The target is a ParB N-terminal domain-containing protein from Burkholderia.

Target sequence: MCNTCARIVETIAGWRVREHPPAGSTNNAERRERRMRGMRLARRTVERRDMNAEIHRRADAANPSVVLLPPDILRPTEEILASRFREVSERLFAAGVWQEPILVEQASLVVMDGHHRRAFALANGFARVPCVLLSYAEVSVESRREDQCVTPHEVIARGLEGRLYPAKSTRHIIPGSARISCHFPLERLRYS

Starting binder sequence: NKFGLLLYLYAVLASGSPRERRRVKRYMRRLKRAKSDAEGFRVMREFAELREREKKRDDDDDDE

Predicted starting complex, target first:
């Protein structure tokens, strides 16, 4: 692997770290957290109204449960793999349409399934991604590894704190009624 | 924004054979010359479709 390739691979790996605040932001983490929380509450109210109106205009009538959200408000809980990012990107580019919504916990906005699709959207500057909002009342989660504590509470805590599990640590068991497909042309998702 | 498109191509370049690397470099040149985001995405779709065709279903080497 040449030096240029190594730098690009490190950039992809760095997204695992950049999906939560950098270490430097801990200098005033508590103060920034309060400020960010206050801004987030006010923005969330305005953005929620605007997003609800847009969702109703853009949602497929056959798929009313799919909502369009900015990918940067979603909180990852697992690191990604460069090889899977490549595979997911190839599938999305070749199809030209987004068919599998990201599965998201409704209160915390942590990602249950779709970490590599979230990374694809961020890397390519997508304004919105299709999501299905779920709760751990409907979804269970288990560990893929013997050495990991995986519970709904721990998953949410890690997402809120930016403490990602290693890749392939969690398995969410999703009810069939929540496994919804969609058909959004990628062009429509890049712009507001 | 060509950054994410180039990241994908560099990931393919890093794992590719010499033949695949040469093809990726041709697509990288085309991407750099693209005049719009829409053109850039068309270049990427063409490349990704080519790679999907090369994953032949009739040759089930994955059955091992």
């Amino acid at each position: 692997m040449c030096n240029t390739c190594a730098r690009i691979v490190e950039t992809i790996a760095g997204w695992r770290v950049r999906e939560h605040p950098p270490a430097g932001s801990t200098n005033n983490a508590e103060r920034r957290e309060r400020r960010m929380r206050g801004m987030r509450l006010a923005r969330r109210t305005v953005e929620r109204r605007d997003m609800n109106a847009e969702i109703h205009r853009r949602a497929d009538a056959a798929n009313p449960s799919v909502v369009l959200l900015p990918p940067d408000i979603l909180r990852p809980t697992e690191e990604i793999l460069a090889s899977r990012f490549r595979e997911v990107s190839e599938r999305l580019f070749a199809a030209g349409v987004w068919q599998e919504p990201i599965l998201v916990e409704q209160a915390s906005l942590v990602v249950m399934d779709g970490h590599h699709r979230r990374a694809f959207a961020l890397a390519n500057g997508f304004a919105r991604v299709p999501c299905v909002l779920l709760s751990y009342a409907e979804v269970s989660v288990e560990s893929r590894r013997e050495d990991q504590c995986v519970t709904p509470h721990e998953v949410i805590a890690r997402g809120l704190e930016g403490r990602l599990y290693p890749a392939k640590s969690t398995r969410h068991i999703i009810p069939g009624s929540a496994r919804i497909s969609c058909h959004f042309p990628l062009e429509r998702l890049r712009y507001s | 924004n060509k950054f994410g498109l180039l990241l994908y191509l560099y990931a393919v370049l890093a794992s590719g054979s010499p033949r695949e690397r040469r093809r990726v470099k041709r697509y990288m040149r085309r991407l750099k010359r693209a005049k719009s985001d829409a053109e850039g995405f068309r270049v990427m779709r063409e490349f990704a479709e080519l790679r999907e065709r090369e994953k032949k279903r009739d040759d089930d080497d994955d059955d091992e």

Every structure and outcome here is a computational prediction, and none has been checked by experiment.

## Candidate 1

Q: True or false: the Asn1Asp, Arg51Pro candidate is predicted to bind better than the starting design, our first baseline.

A: False, it is predicted to do far worse, with no reliable binding pose. The binder's Asn1, in a loop, only grazes target Arg190, whereas Arg51, in helix 3, packs against target Glu90 and forms a salt bridge with it. Proline removes that charge and tends to break helices, making it the likelier cause, though the two mutations are not separated.

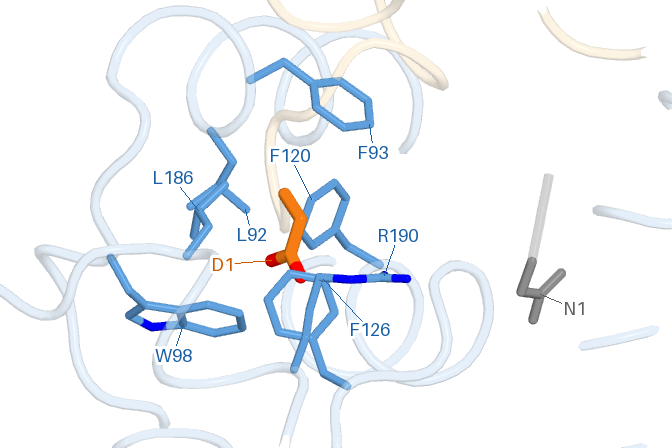
Asn1Asp, overlaid on the baseline's pose near target Arg190 and Phe126, with the old side chain gray, the new one orange and target residues blue. These views use one predicted model apiece and draw its polar contacts as dashes; the text goes by what most predictions agree on, which may be fewer bonds.

## Candidate 2

Q: Is the candidate with Tyr10Ser, Ala11Leu and Glu52Gln predicted to be the better binder?

A: Yes, far better, and it becomes the baseline. In helix 1, Ala11 lies against target Arg86, while the longer leucine reaches the target's hydrophobic Cys5, Val9 and Phe85. Binder Leu7 also gains Phe85. In helix 3, Glu52 sits near the like-charged target Glu90, and neutral glutamine removes that repulsion. Position 10 makes no lasting contact either way. Added nonpolar packing and charge relief probably both help, but their shares are unknown.

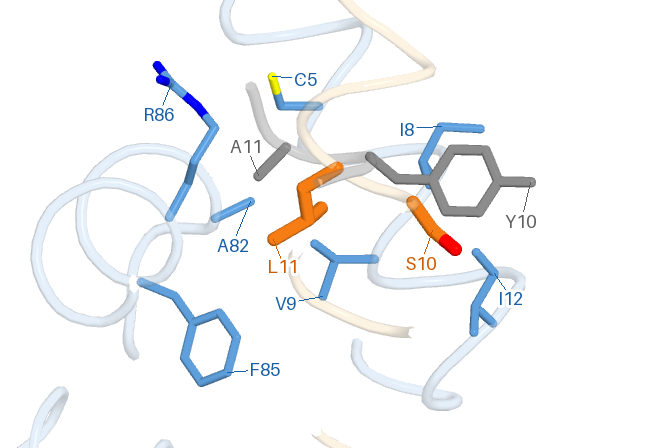
Ala11Leu and Tyr10Ser, with target Cys5, Val9, Phe85 and Arg86.

## Candidate 3

Q: With Ser15Val and Met44Gly, is the binder expected to hold the target as well as before?

A: Yes, and even better, so both mutations carry forward. Ser15, in helix 1, has no steady contact, while valine just reaches target Arg86. In helix 3, glycine gives up most of Met44's packing against target Phe93. Elsewhere, binder Phe3 gains target Ala123 and Gln52 settles against Ala94, but Leu5 loses its backbone hydrogen bond to Asn124. These mixed changes do not clearly explain the gain.

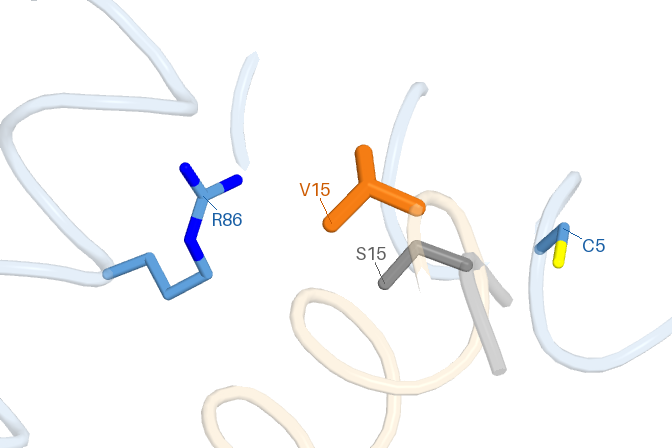
Ser15Val, with target Cys5 and Arg86.

## Candidate 4

Q: True or false: Tyr8His would outperform the baseline in predicted binding.

A: False, it would fall far behind, and no dependable pose emerges. Tyr8, in helix 1, lies against target Arg86, Ser89, Glu90 and Phe93 and hydrogen-bonds to Glu90. Histidine is shorter and more polar, so it probably cannot both fill this space and reach the glutamate.

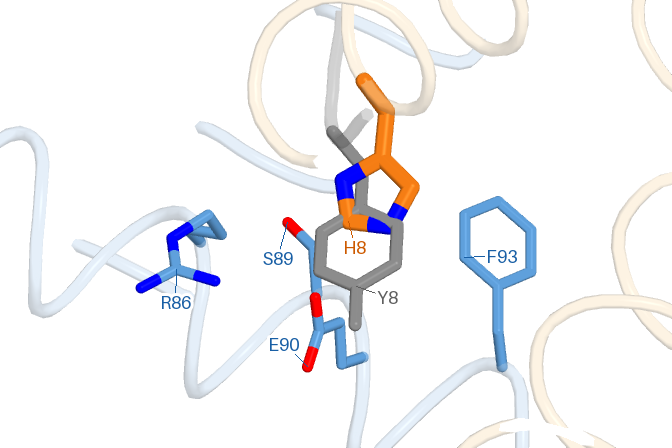
Tyr8His, with target Arg86, Ser89, Glu90 and Phe93.

## Candidate 5

Q: Do Arg45Lys, Glu49Asp and Arg51Glu together make a better predicted binder?

A: No, a far worse one, without a credible pose. All three lie in helix 3. Arg45 packs against target Phe93 and hydrogen-bonds to the backbone of Ala94 and Ala95, a pattern lysine's single amino group may not reproduce. Glu49 rests on target Ala94, and aspartate has less reach. Arg51Glu puts a negative charge where a positive one pairs with target Glu90. That reversal is a strong suspect, but any of the three could contribute.

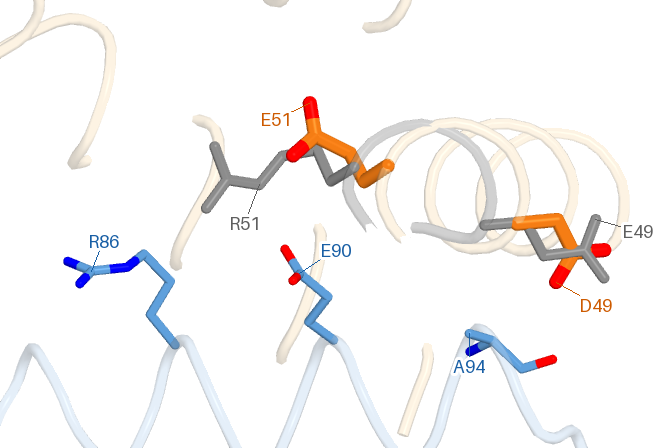
Arg51Glu and Glu49Asp, overlaid on the baseline's pose, with target Arg86, Glu90 and Ala94.

## Candidate 6

Q: Does the Ala48Leu candidate keep the baseline's predicted grip on the target?

A: No, it is predicted to hold far less well, and its placement becomes uncertain. Ala48, in helix 3, nestles against target Glu90, Phe93 and Ala94. The two helices seem to meet so closely here that a methyl group fills the gap and leucine would push them apart.

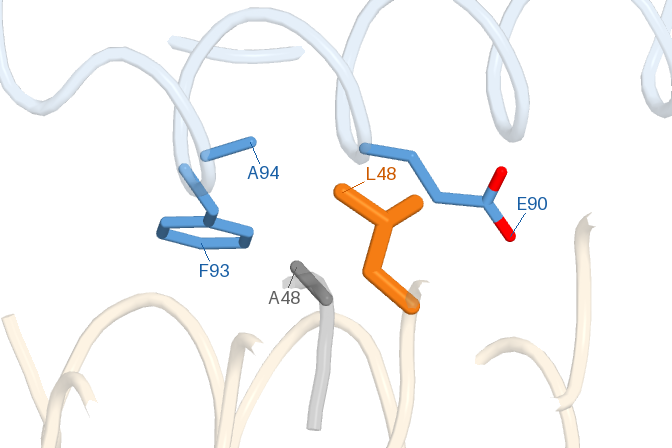
Ala48Leu, with target Glu90, Phe93 and Ala94.

## Candidate 7

Q: True or false: Phe41Leu is predicted to improve on the baseline's binding.

A: False, it is predicted to be far worse, with no trustworthy pose. Phe41, in helix 3, spans target Phe93, Asn124 and Arg190. Leucine is still hydrophobic, so the loss suggests that the ring's size and flat face matter, since they suit both an aromatic neighbor and an arginine.

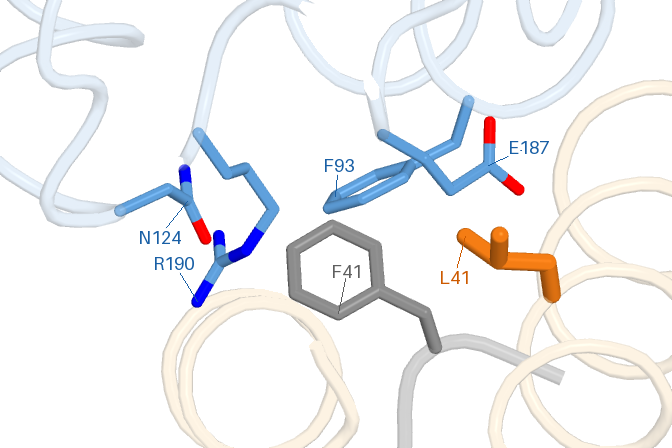
Phe41Leu, with target Phe93, Asn124, Glu187 and Arg190.

## Candidate 8

Q: Is the candidate carrying Phe3Ala, Ala14Pro and Glu49Gln the better binder in the model?

A: No, it is predicted to be comparable, and the baseline stays. In helix 1, Phe3 packs against target Thr11 and Ala123, while alanine touches Ile8 instead. Proline loses Ala14's faint contact with target Cys5. In helix 3, Gln49 keeps the packing against target Ala94 and adds a hydrogen bond to its backbone. Binder Leu11 also gains target Trp15. These positions may be tolerant, or gains and losses may cancel.

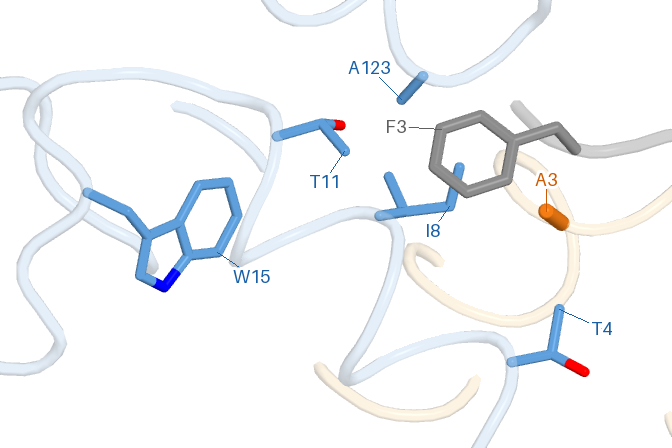
Phe3Ala, with target Ile8, Thr11, Trp15 and Ala123.

## Candidate 9

Q: After Phe3Glu and Lys32Arg, should the binder hold on as well as the baseline?

A: No, it is predicted to hold less well. Glutamate loses Phe3's packing against target Thr11 and only brushes Ala123. Position 32, in helix 2, stays off the target with either side chain. Since alanine is tolerated at position 3 in candidate 8, the trouble may be a charge beside a largely nonpolar patch more than the missing ring.

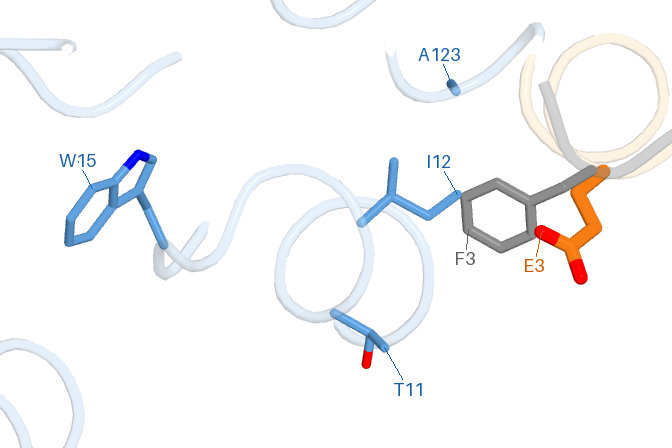
Phe3Glu, with target Thr11, Ile12, Trp15 and Ala123.

## Candidate 10

Q: True or false: combining Leu7Glu, Met28Gln and Asp37Met would beat the baseline in modelled binding.

A: False, it would do far worse, and the model cannot place it with confidence. Leu7, in helix 1, packs against target Ile8 and Phe85, poor company for a charged glutamate. Asp37, in helix 3, forms a salt bridge with target Arg190 that methionine cannot make. Met28, in helix 2, has no steady target contact, so the other two mutations are the likelier causes.

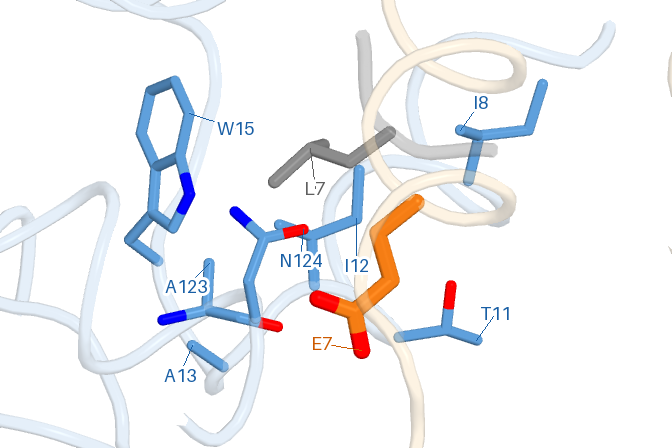
Leu7Glu, with target Ile8, Ile12, Trp15 and Ala123.

## Candidate 11

Q: Is binding predicted to be better with Leu5Glu, Leu11Phe and Arg51Asn?

A: No, far worse, with no convincing pose. In helix 1, Leu5 packs against target Phe93, and Leu11 against Ile8, Phe85 and Arg86. The mutations bring a charge to the first spot and extra bulk to the second, while asparagine removes Arg51's salt bridge to target Glu90. The blame cannot be divided from this candidate alone.

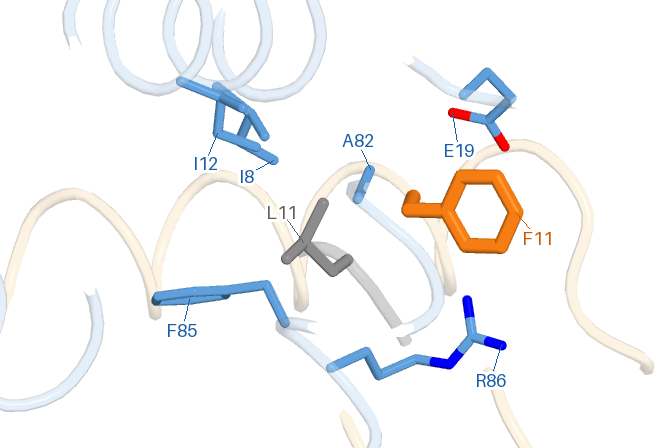
Leu11Phe, overlaid on the baseline's pose, with target Ile8, Ala82, Phe85 and Arg86.

## Candidate 12

Q: Does Gly44Ile leave the predicted hold on the target as good as before?

A: Yes, and even better, making this the new baseline. Glycine hardly reaches target Phe93, whereas isoleucine packs against the ring, and binder Leu5 regains its backbone hydrogen bond to target Asn124. The gain probably comes from covering that hydrophobic surface, and replacing a flexible glycine may also steady helix 3.

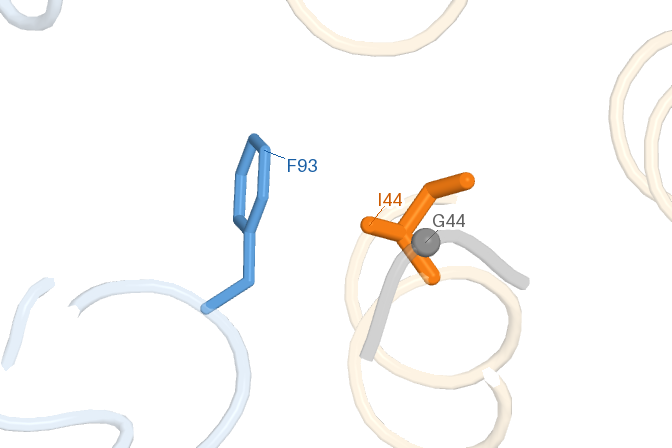
Gly44Ile, with target Phe93.

## Candidate 13

Q: True or false: the Leu7His, Asp37Gln, Arg51Ile candidate is expected to outperform the baseline in binding.

A: False, it is expected to underperform badly and has no reliable pose. Histidine makes Leu7's contact site on target Phe85 more polar. Asp37, which now also hydrogen-bonds to target Tyr191, loses the charge that pairs with Arg190, and position 51 loses the charge that pairs with target Glu90. Removing both salt bridges could explain the result, though no mutation is tested alone.

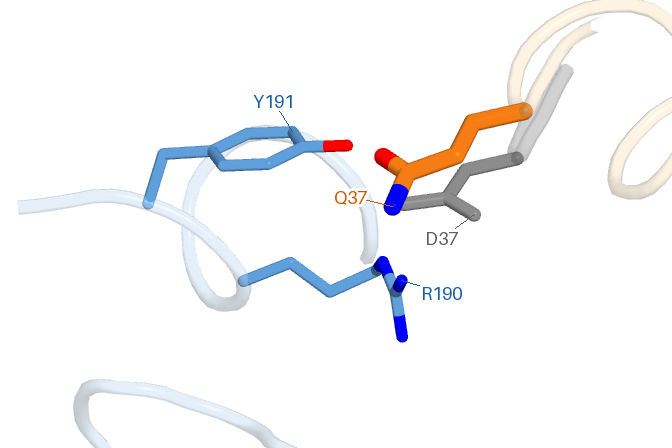
Asp37Gln, overlaid on the baseline's pose, with target Arg190 and Tyr191.

## Candidate 14

Q: Is Leu11Phe on its own predicted to give the better binder?

A: No, it is predicted to be worse. Phenylalanine keeps leucine's contacts with target Phe85 and Arg86 but trades Ile8 for Ala82. The rigid ring seems to fit less well than branched leucine. A pose survives here, which suggests that the other mutations add to the larger loss in candidate 11.

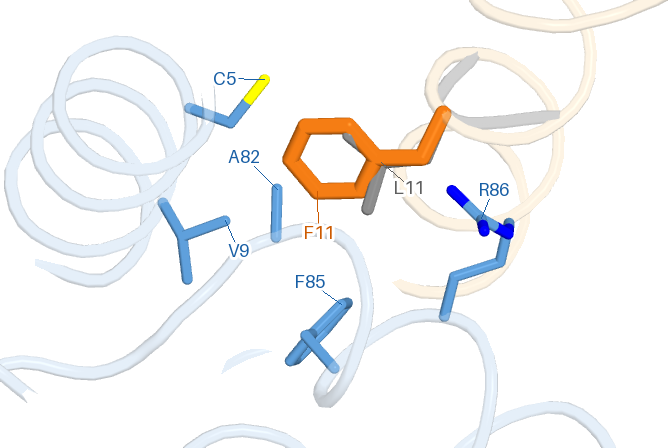
Leu11Phe, with the baseline overlaid on the new pose, near target Ala82, Phe85 and Arg86.

## Candidate 15

Q: With Phe3Met, Gly4His and Asp37Arg, does the modelled binder still hold on as well?

A: No, far less well, and its pose shifts. Methionine leaves Phe3's partners, target Trp15 and Ala123, for Ile8. Gly4, in helix 1, makes a backbone-to-backbone hydrogen bond with target Ala123; histidine packs against Ala123 and Asn124 instead, and Leu5's bond to Asn124 disappears. Arg37 loses the salt bridge and Tyr191 hydrogen bond and scarcely touches target Arg190. Crowding at position 4 and charge repulsion at 37 are both plausible causes.

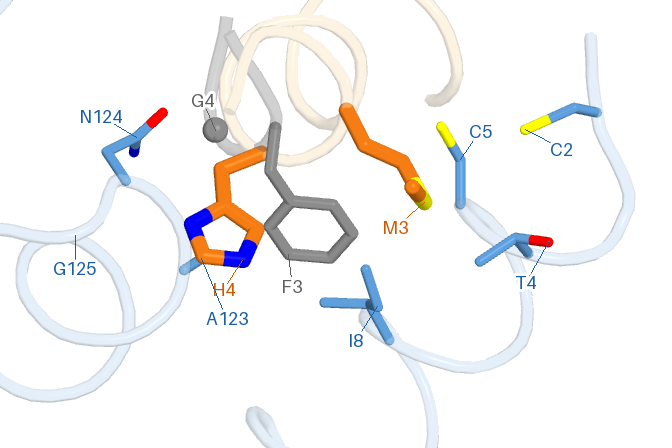
Gly4His and Phe3Met, with target Ile8, Ala123 and Asn124.

## Candidate 16

Q: True or false: Leu13Met would surpass the baseline in predicted binding.

A: False, the two would roughly tie, and the baseline stays. Neither side chain at this helix 1 position makes lasting contact with the target, so exchanging similar hydrophobic residues understandably changes little.

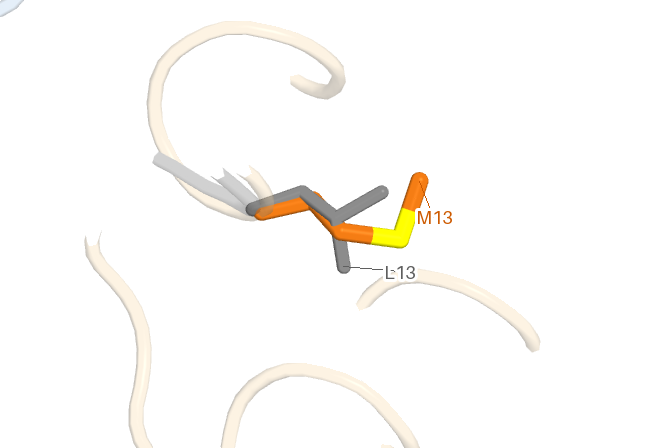
Leu13Met, with no target residue close enough to be drawn.

## What the predictions favor

The best design is candidate 12, predicted to bind far better than the start, with a confidently modelled interface. It carries Tyr10Ser, Ala11Leu, Ser15Val, Met44Ile (by way of glycine) and Glu52Gln.

Final binder sequence: NKFGLLLYLSLVLAVGSPRERRRVKRYMRRLKRAKSDAEGFRVIREFAELRQREKKRDDDDDDE

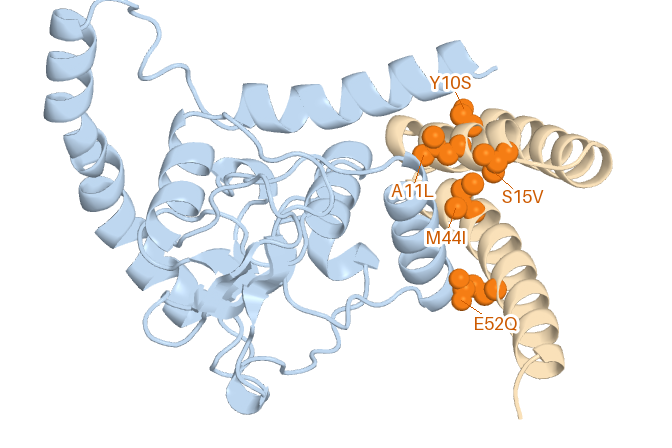
The final complex, with the target pale blue, the binder pale orange and side chains that differ from the start as orange spheres.

The predictions favor surrounding target Phe93 with nonpolar surface from binder Leu5, Tyr8, Phe41, Ile44 and Ala48. Single mutations give the firmest lessons: tyrosine over histidine at 8, phenylalanine over leucine at 41, isoleucine over glycine at 44, and small alanine at 48. Near target Ile8 and Phe85, leucine is preferred to phenylalanine at binder position 11, and Leu7 appears worth keeping.

The polar preferences are less certain because they come from combined mutations. They point to binder Asp37 opposite target Arg190, Arg51 and a neutral residue at 52 near target Glu90, and Arg45 against the backbone of target Ala94 and Ala95. The models argue against losing those salt bridges, putting acidic side chains at binder positions 3, 5 or 7, and adding bulk at Gly4 or Ala48, where the binder lies close against the target.